Fitting a nanobody to the strands and loops of a DUF2479 protein

This site posed a problem of mixed chemistry. Its short strands and loops put valines, isoleucines and prolines right beside charged side chains, so a binder had to cover greasy surface without leaving polar groups buried and unpaired. The target was a DUF2479 domain-containing protein from Bacillaceae, possibly just one domain of it. All structures and outcomes here came from computational prediction, and real binding may differ.

Target sequence: MSEIKAGDNGTVLELLIRDKGAIVPLNGAIVDAVIKNGARRFVKQAVRIVDPANGICETLLTREDLANSGRYQIQGVVKYPSDGDKDFASDVVYFQVGYRI

Starting nanobody: EVQLVESGGGLVQPGGSLRLSCAASGVTSSTNVMGWFRQAPGKGREFVATHYLFGGSARTNYADSVKGRFTISRDNAGNSVYLQMNSLRAEDTAVYYCLFAEYNERPGEGSKYYWGQGTQVTVSS

The predicted pose of the binder on its target:
Amino acid sequence: MSEIKAGDNGTVLELLIRDKGAIVPLNGAIVDAVIKNGARRFVKQAVRIVDPANGICETLLTREDLANSGRYQIQGVVKYPSDGDKDFASDVVYFQVGYRI
Amino acid sequence: EVQLVESGGGLVQPGGSLRLSCAASGVTSSTNVMGWFRQAPGKGREFVATHYLFGGSARTNYADSVKGRFTISRDNAGNSVYLQMNSLRAEDTAVYYCLFAEYNERPGEGSKYYWGQGTQVTVSS
């Protein structure tokens, strides 16, 4: 378990996608990760699905993504192209980004 | 704007093979997802396979109903996707649609995806 620090580059963030506590299967899904840090909001688009049956995906966080220390929120927006334009937002998960000395 | 052209559909006997192709034009990102979905008459579209391309790295996912029989792949340039379909069964009969999804260059927006017009696959005993 490693601690993420502000300014880190190339951190792989693994997400377990849940909705109301239940694992969301990602078979055939397109997932965007919406990330918020204070007033700053950004999106990691079309994240890589690692284990669809178990709701696991991952994204790469850049130095720009991790520019600030503090509490980050992350939420998956899950689309199933089989279901037209419908999507839903997953449960919000939090992670901390520490200071650089 | 991305445009997709599928080809390779046709009529085949059970147990036979077909290879579908989908060419994408207007691609602006080397990080994208291409895949195949299918729709039988009177049913919704269902997932078949996806190929995630992250630069020089790739990952594939398959529907359980086709696993071990179908293989998704890309050309070297990454602008075309193929679906090798082996051991075909009557239940594989459907229109097969290519899907393309890529990073949207507007950071606050979600990904955008596109459909081809479809190619008919008929598995007839």

Residues are numbered sequentially along each chain, with no antibody scheme. At the start, the nanobody's CDR2 lay around target Arg48, its CDR3 hydrogen bonded to target Asp32, Arg41, Gln45 and Lys79, and its framework met the loops carrying target Gly28 and Pro81. Each mutant was compared with the parent sequence, meaning the best design up to that point. Mutations always refer to the nanobody.

The first mutant was G110M, at a CDR3 glycine that only grazed target Asp32, Val43 and Gln45. It ranked better and became the parent sequence. Met110 packed against target Asp32, Val34, Val43 and Val77, and neighbouring Ser111 gained a side-chain hydrogen bond to target Lys79. The flexible, nonpolar methionine probably covered a valine patch that glycine had left bare.

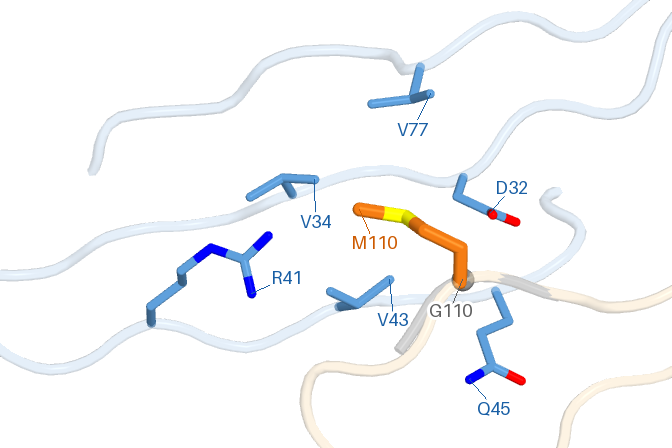
G110M beside target Asp32, Val34, Val43 and Val77, with the old side chain gray, the new one orange and target residues blue. These views use one predicted model apiece and draw its polar contacts as dashes; only those that persist from model to model count as bonds in the text.

G108P replaced a CDR3 glycine whose backbone hydrogen bonded to target Arg41. The ranking hardly moved, and the glycine stayed. Proline kept that bond, presumably because it still offers a backbone carbonyl.

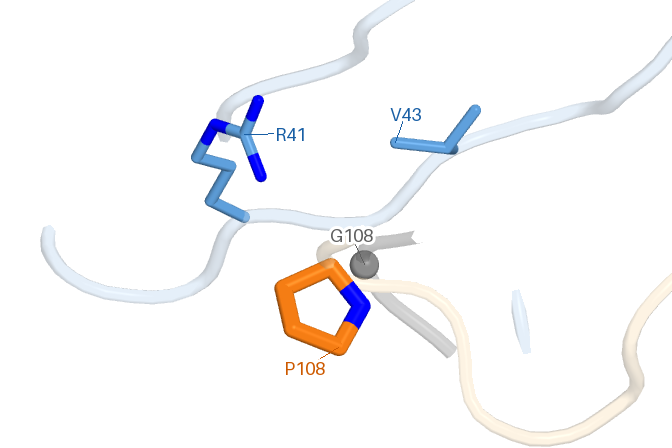
G108P with target Arg41 and Val43.

In A58K+E109L, Ala58 of CDR2 had only brushed target Arg48, while Glu109 of CDR3 had bonded to target Gln45 through its backbone. This mutant ranked level with the parent sequence and was set aside. Lys58 remained peripheral and Leu109 made the same backbone bond, suggesting that neither side chain mattered much.

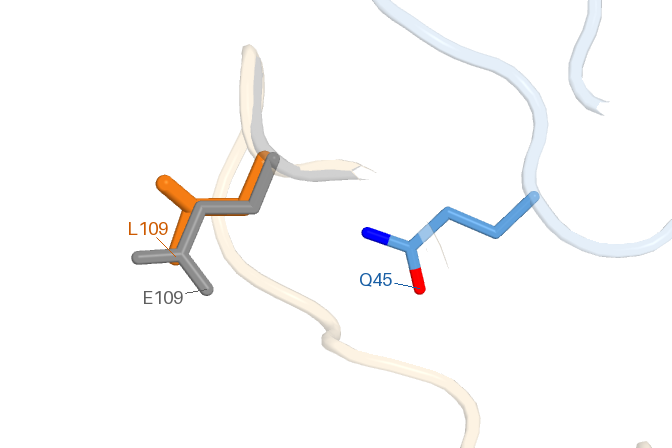
E109L next to target Gln45.

E109T+M110S changed that same glutamate along with the methionine lying on the target's valines. It was expected to be a far weaker binder and was dropped. The model could not place it reliably, so there were no contacts to read. Losing the nonpolar cover at 110 was the likelier cause, although threonine at 109 could have contributed.

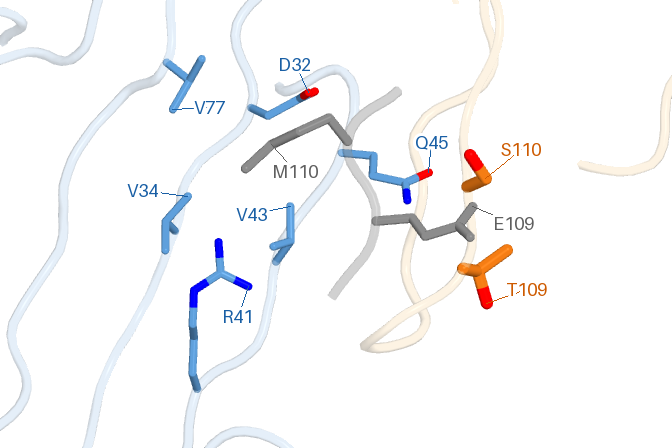
E109T+M110S laid onto the parent's pose, with target Asp32, Val34, Val43, Gln45 and Val77.

E102R+G108F combined a CDR3 glutamate at the fringe of target Gln45 with the glycine bonded to target Arg41. Predicted binding was essentially unchanged, so neither mutation was kept. Arg102 stayed at the fringe. Phe108 traded the backbone bond for packing on Arg41, and nanobody Pro107 gained a backbone bond to target Val43, with no net benefit.

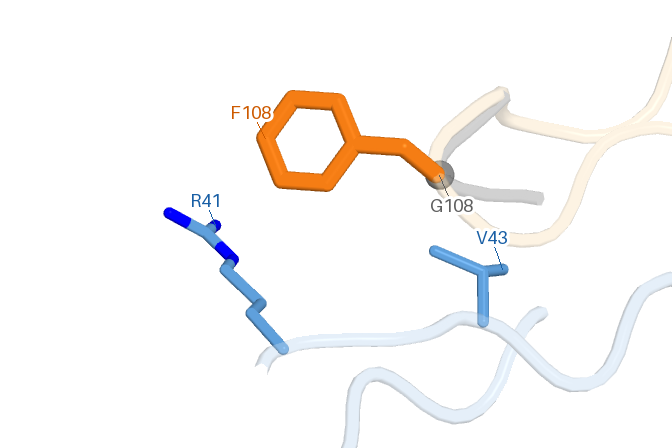
G108F with target Arg41 and Val43.

G108Y put another ring in place of the glycine bonded to target Arg41. Again the mutant ranked alongside the parent sequence, which was retained. Tyr108 preserved the bond, and the link from nanobody Pro107 to target Val43 reappeared. With glycine, proline and aromatics all tolerated, position 108 seemed indifferent to its side chain.

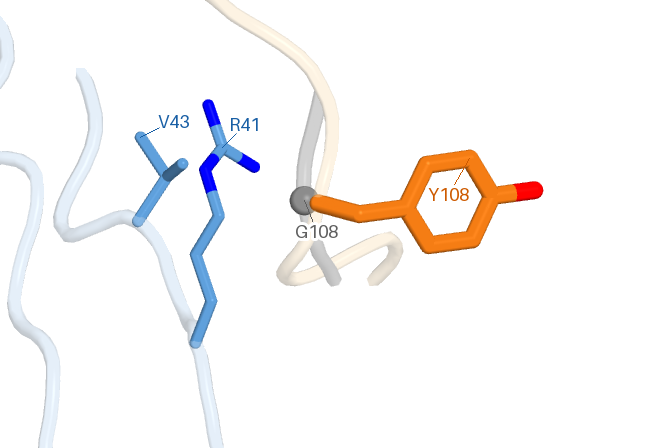
G108Y with target Arg41 and Val43.

G55Y+R59L altered CDR2, where Gly55 had no lasting contact and Arg59 packed on target Arg48 and Val50, placing two positive charges close together. The pair was expected to give a stronger binder, and both mutations were carried forward. Tyr55 reached target Leu60, while Leu59 kept the packing without the charge. New nonpolar contact or relief of repulsion could have explained the gain, and this mutant alone could not separate them.

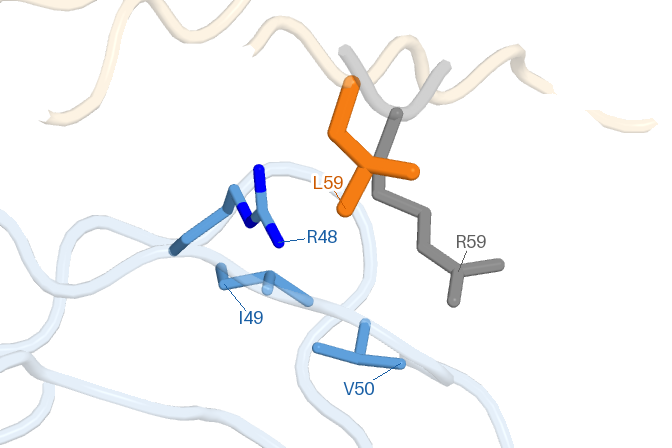
R59L with target Arg48, Ile49 and Val50.

Y55W+S111N exchanged the tyrosine on target Leu60 and a CDR3 serine that hydrogen bonded to target Asp32 and Lys79 through both backbone and side chain. It ranked worse and was discarded. Trp55 still touched Leu60, but Asn111 merely packed on target Asp32 and Gln45, with the serine's bonds gone. Nanobody Asn104 also lost its backbone bond to Gln45. Asparagine was probably a poor fit for this polar spot, though the bulkier tryptophan could not be cleared.

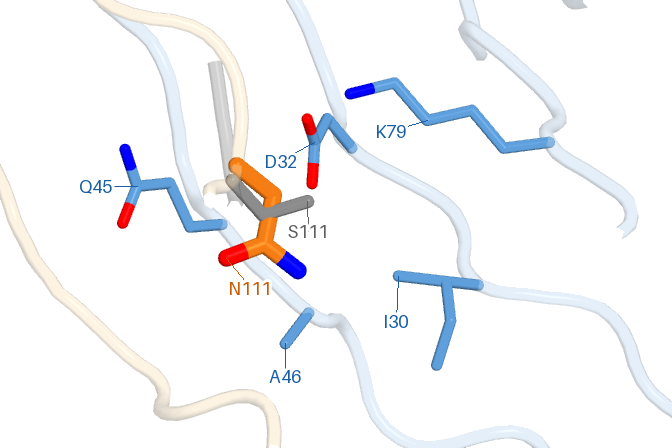
S111N among target Ile30, Asp32, Gln45, Ala46 and Lys79.

Y55L+L59N replaced the residues resting on target Leu60 and on target Arg48 and Val50, respectively. No real difference was predicted, and the parent sequence stood. Leu55 still met Leu60, so a ring seemed unnecessary there. Asn59 let go of Val50 but hydrogen bonded to the backbone of target Ile49, perhaps an even trade.

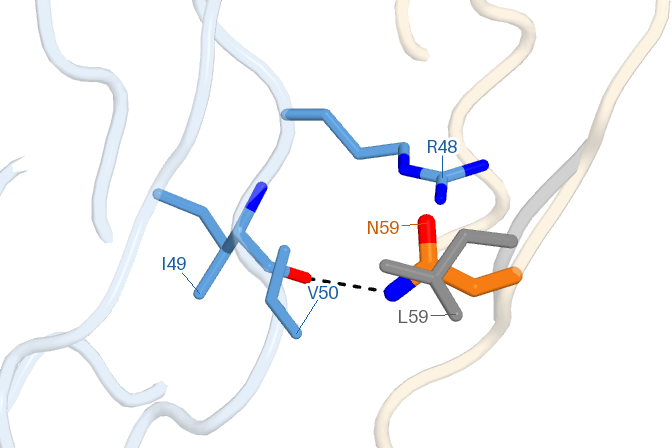
L59N with target Arg48, Ile49 and Val50.

F54L+Y55M removed both rings at the tip of CDR2, where Phe54 lay across target Arg48, Thr59 and Leu60, and Tyr55 on Leu60. The result ranked about the same and was not adopted. Met55 held on to Leu60, whereas Leu54 touched only Arg48. The phenylalanine's wider reach apparently added little.

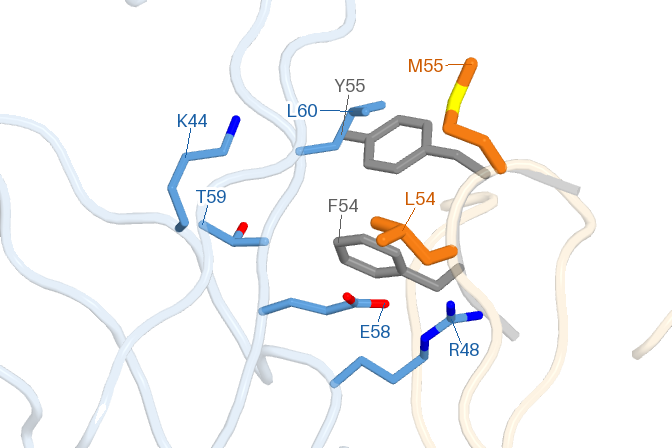
F54L+Y55M with target Arg48, Thr59 and Leu60.

Y52V+L99S involved two separate patches. Tyr52 of CDR2 had bonded to the backbone of target Ala29 and packed on target Arg48 and Ile49, while Leu99 of CDR3 had sat against target Pro81. This mutant ranked far worse and went no further. No trustworthy complex was predicted. Valine lacks tyrosine's reach and hydroxyl, and serine offers little to a proline ring, so either loss or both could have been responsible.

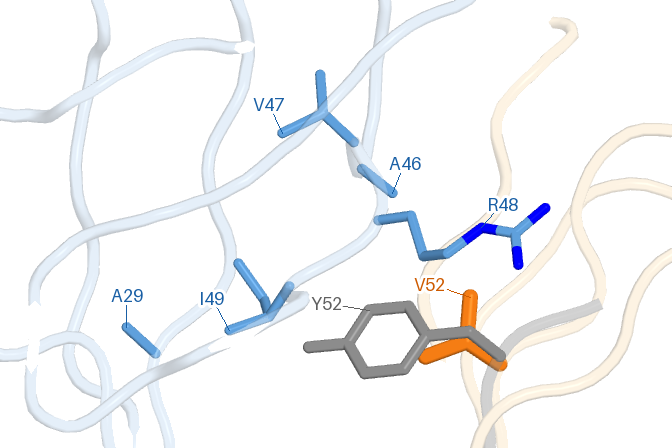
Y52V with target Ala29, Arg48 and Ile49.

In L59Q+E102T, the leucine had packed on target Arg48 and Val50, and the glutamate had scarcely reached target Gln45. The pair left the ranking where it was and was not kept. Gln59 touched only Arg48, and Thr102 remained marginal. Contact with Val50 from position 59 therefore looked dispensable.

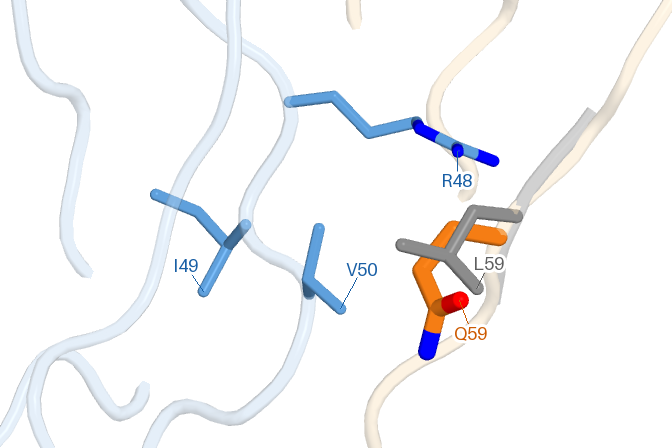
L59Q with target Arg48, Ile49 and Val50.

Y55G+M110S changed the tyrosine on target Leu60 and the methionine on target Asp32, Val34, Val43 and Val77, whose backbone also bonded to target Gln45 in this parent sequence. A far weaker binder was expected, and it was rejected. Neither Gly55 nor Ser110 held a stable contact, and nanobody Gly108 lost its bond to target Arg41. Both mutants carrying Ser110 had now fared very badly, consistent with a need for nonpolar bulk there, though stripping position 55 probably added to this loss.

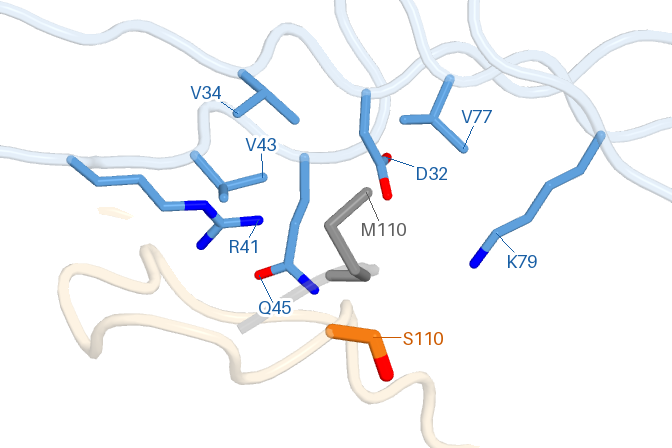
M110S with target Asp32, Val34, Val43, Gln45 and Val77.

Y52R was a lone mutation of the tyrosine that bonded to target Ala29 and packed on target Arg48 and Ile49. It ranked worse, so tyrosine remained. Arg52 kept the Ala29 bond and the Ile49 contact but no longer packed on Arg48. The hydrogen bond alone was evidently not enough, and a neutral ring probably suited the flank of Arg48 better than another cation.

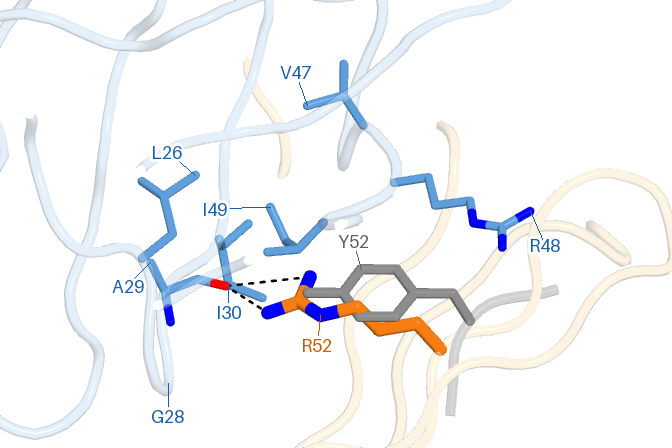
Y52R with target Ala29, Arg48 and Ile49.

V33A+L59R shortened a CDR1 valine touching target Ile30 and restored arginine in place of the leucine on target Arg48 and Val50. It ranked on a par with the parent sequence, which carried on unchanged. Ala33 lost touch with Ile30, and Arg59 again sat close to the like charge of Arg48. That repulsion seemed to cost little, which pointed to Tyr55 as the likelier source of the gain from G55Y+R59L.

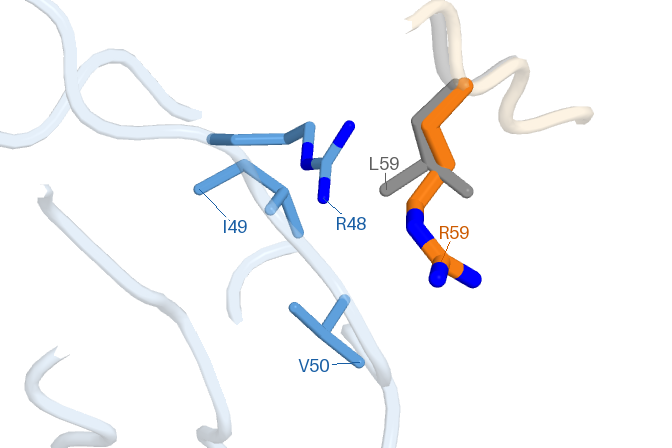
L59R with target Arg48, Ile49 and Val50.

T50L+F54M paired a CDR2 threonine that had no persistent contact with the phenylalanine on target Arg48, Thr59 and Leu60. The mutant was expected to be a stronger binder and took over as the parent sequence. Leu50 packed on target Gly28, and Met54 kept the phenylalanine's partners while adding target Glu58. Leucine may have filled space over the glycine, and methionine may have followed the strand more closely than a rigid ring, but neither was tested alone.

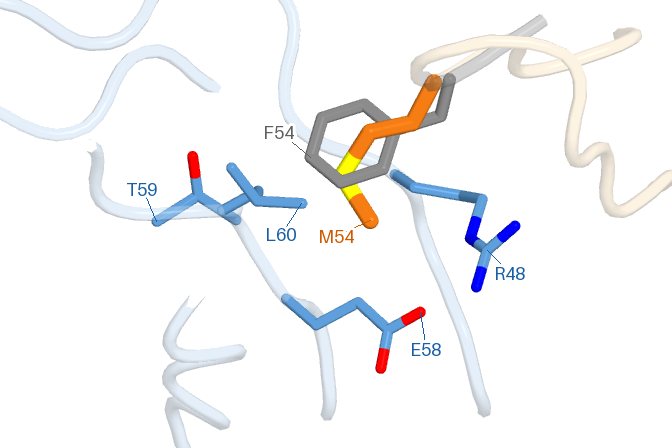
F54M with target Arg48, Glu58, Thr59 and Leu60.

A58G+S111T changed the alanine at the edge of target Arg48 and the serine bonded to target Asp32 and Lys79. It ranked better, and both mutations were kept. Gly58 stayed marginal. Thr111 retained the backbone bonds to Asp32 and Lys79, used its hydroxyl on Asp32 and the backbone of target Ala46 instead of Lys79, and packed on target Ile30. Nanobody Tyr103 gained a hydrogen bond to target Lys44, while Met110 lost target Val77. Threonine, which keeps the hydroxyl that asparagine lacked and adds a methyl, was the more plausible contributor, although a backbone effect from Gly58 remained possible.

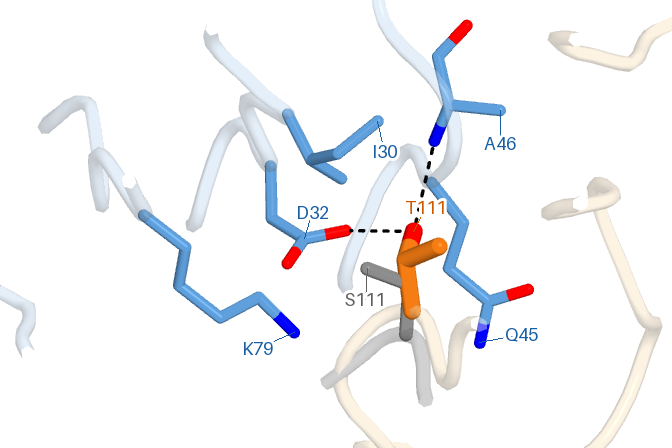
S111T among target Ile30, Asp32, Gln45, Ala46 and Lys79.

That mutant was the best design overall. It carried T50L+F54M+G55Y+A58G+R59L+G110M+S111T, ranked far better than the starting nanobody, and had a confidently predicted interface.

Final nanobody: EVQLVESGGGLVQPGGSLRLSCAASGVTSSTNVMGWFRQAPGKGREFVALHYLMYGSGLTNYADSVKGRFTISRDNAGNSVYLQMNSLRAEDTAVYYCLFAEYNERPGEMTKYYWGQGTQVTVSS

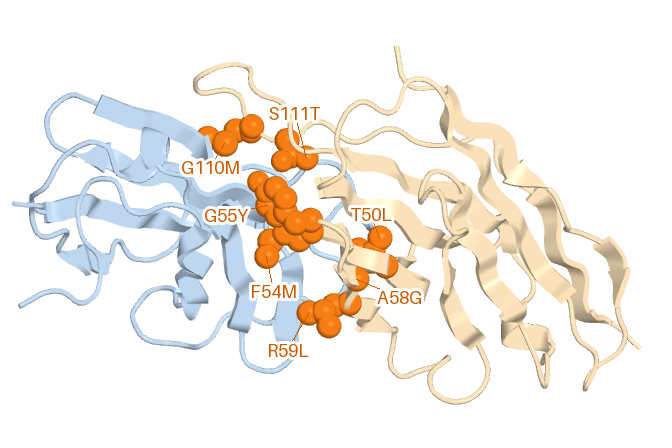
The whole final complex, with the target pale blue, the nanobody pale orange and side chains that differ from the start as orange spheres.

For this target, the predictions favored a long nonpolar side chain at nanobody position 110, over target Val34 and Val43, next to a small hydroxyl residue at 111, bonded to target Asp32. In CDR2 they favored tyrosine at 52, against target Ala29, Arg48 and Ile49, and a sizeable hydrophobic residue at 55 to reach target Leu60, with Leu50 and Met54 supported as a pair. Nanobody Phe37, Leu99, Tyr113 and Trp115 surrounded target Pro81, although none was tested alone. Positions 59, 102 and 108 accepted varied chemistry, and extra contacts at 108 brought no predicted gain. The changes to avoid were arginine at 52 and, on the evidence of paired mutations, serine at 110, asparagine at 111, and shrinking 52 and 99 together.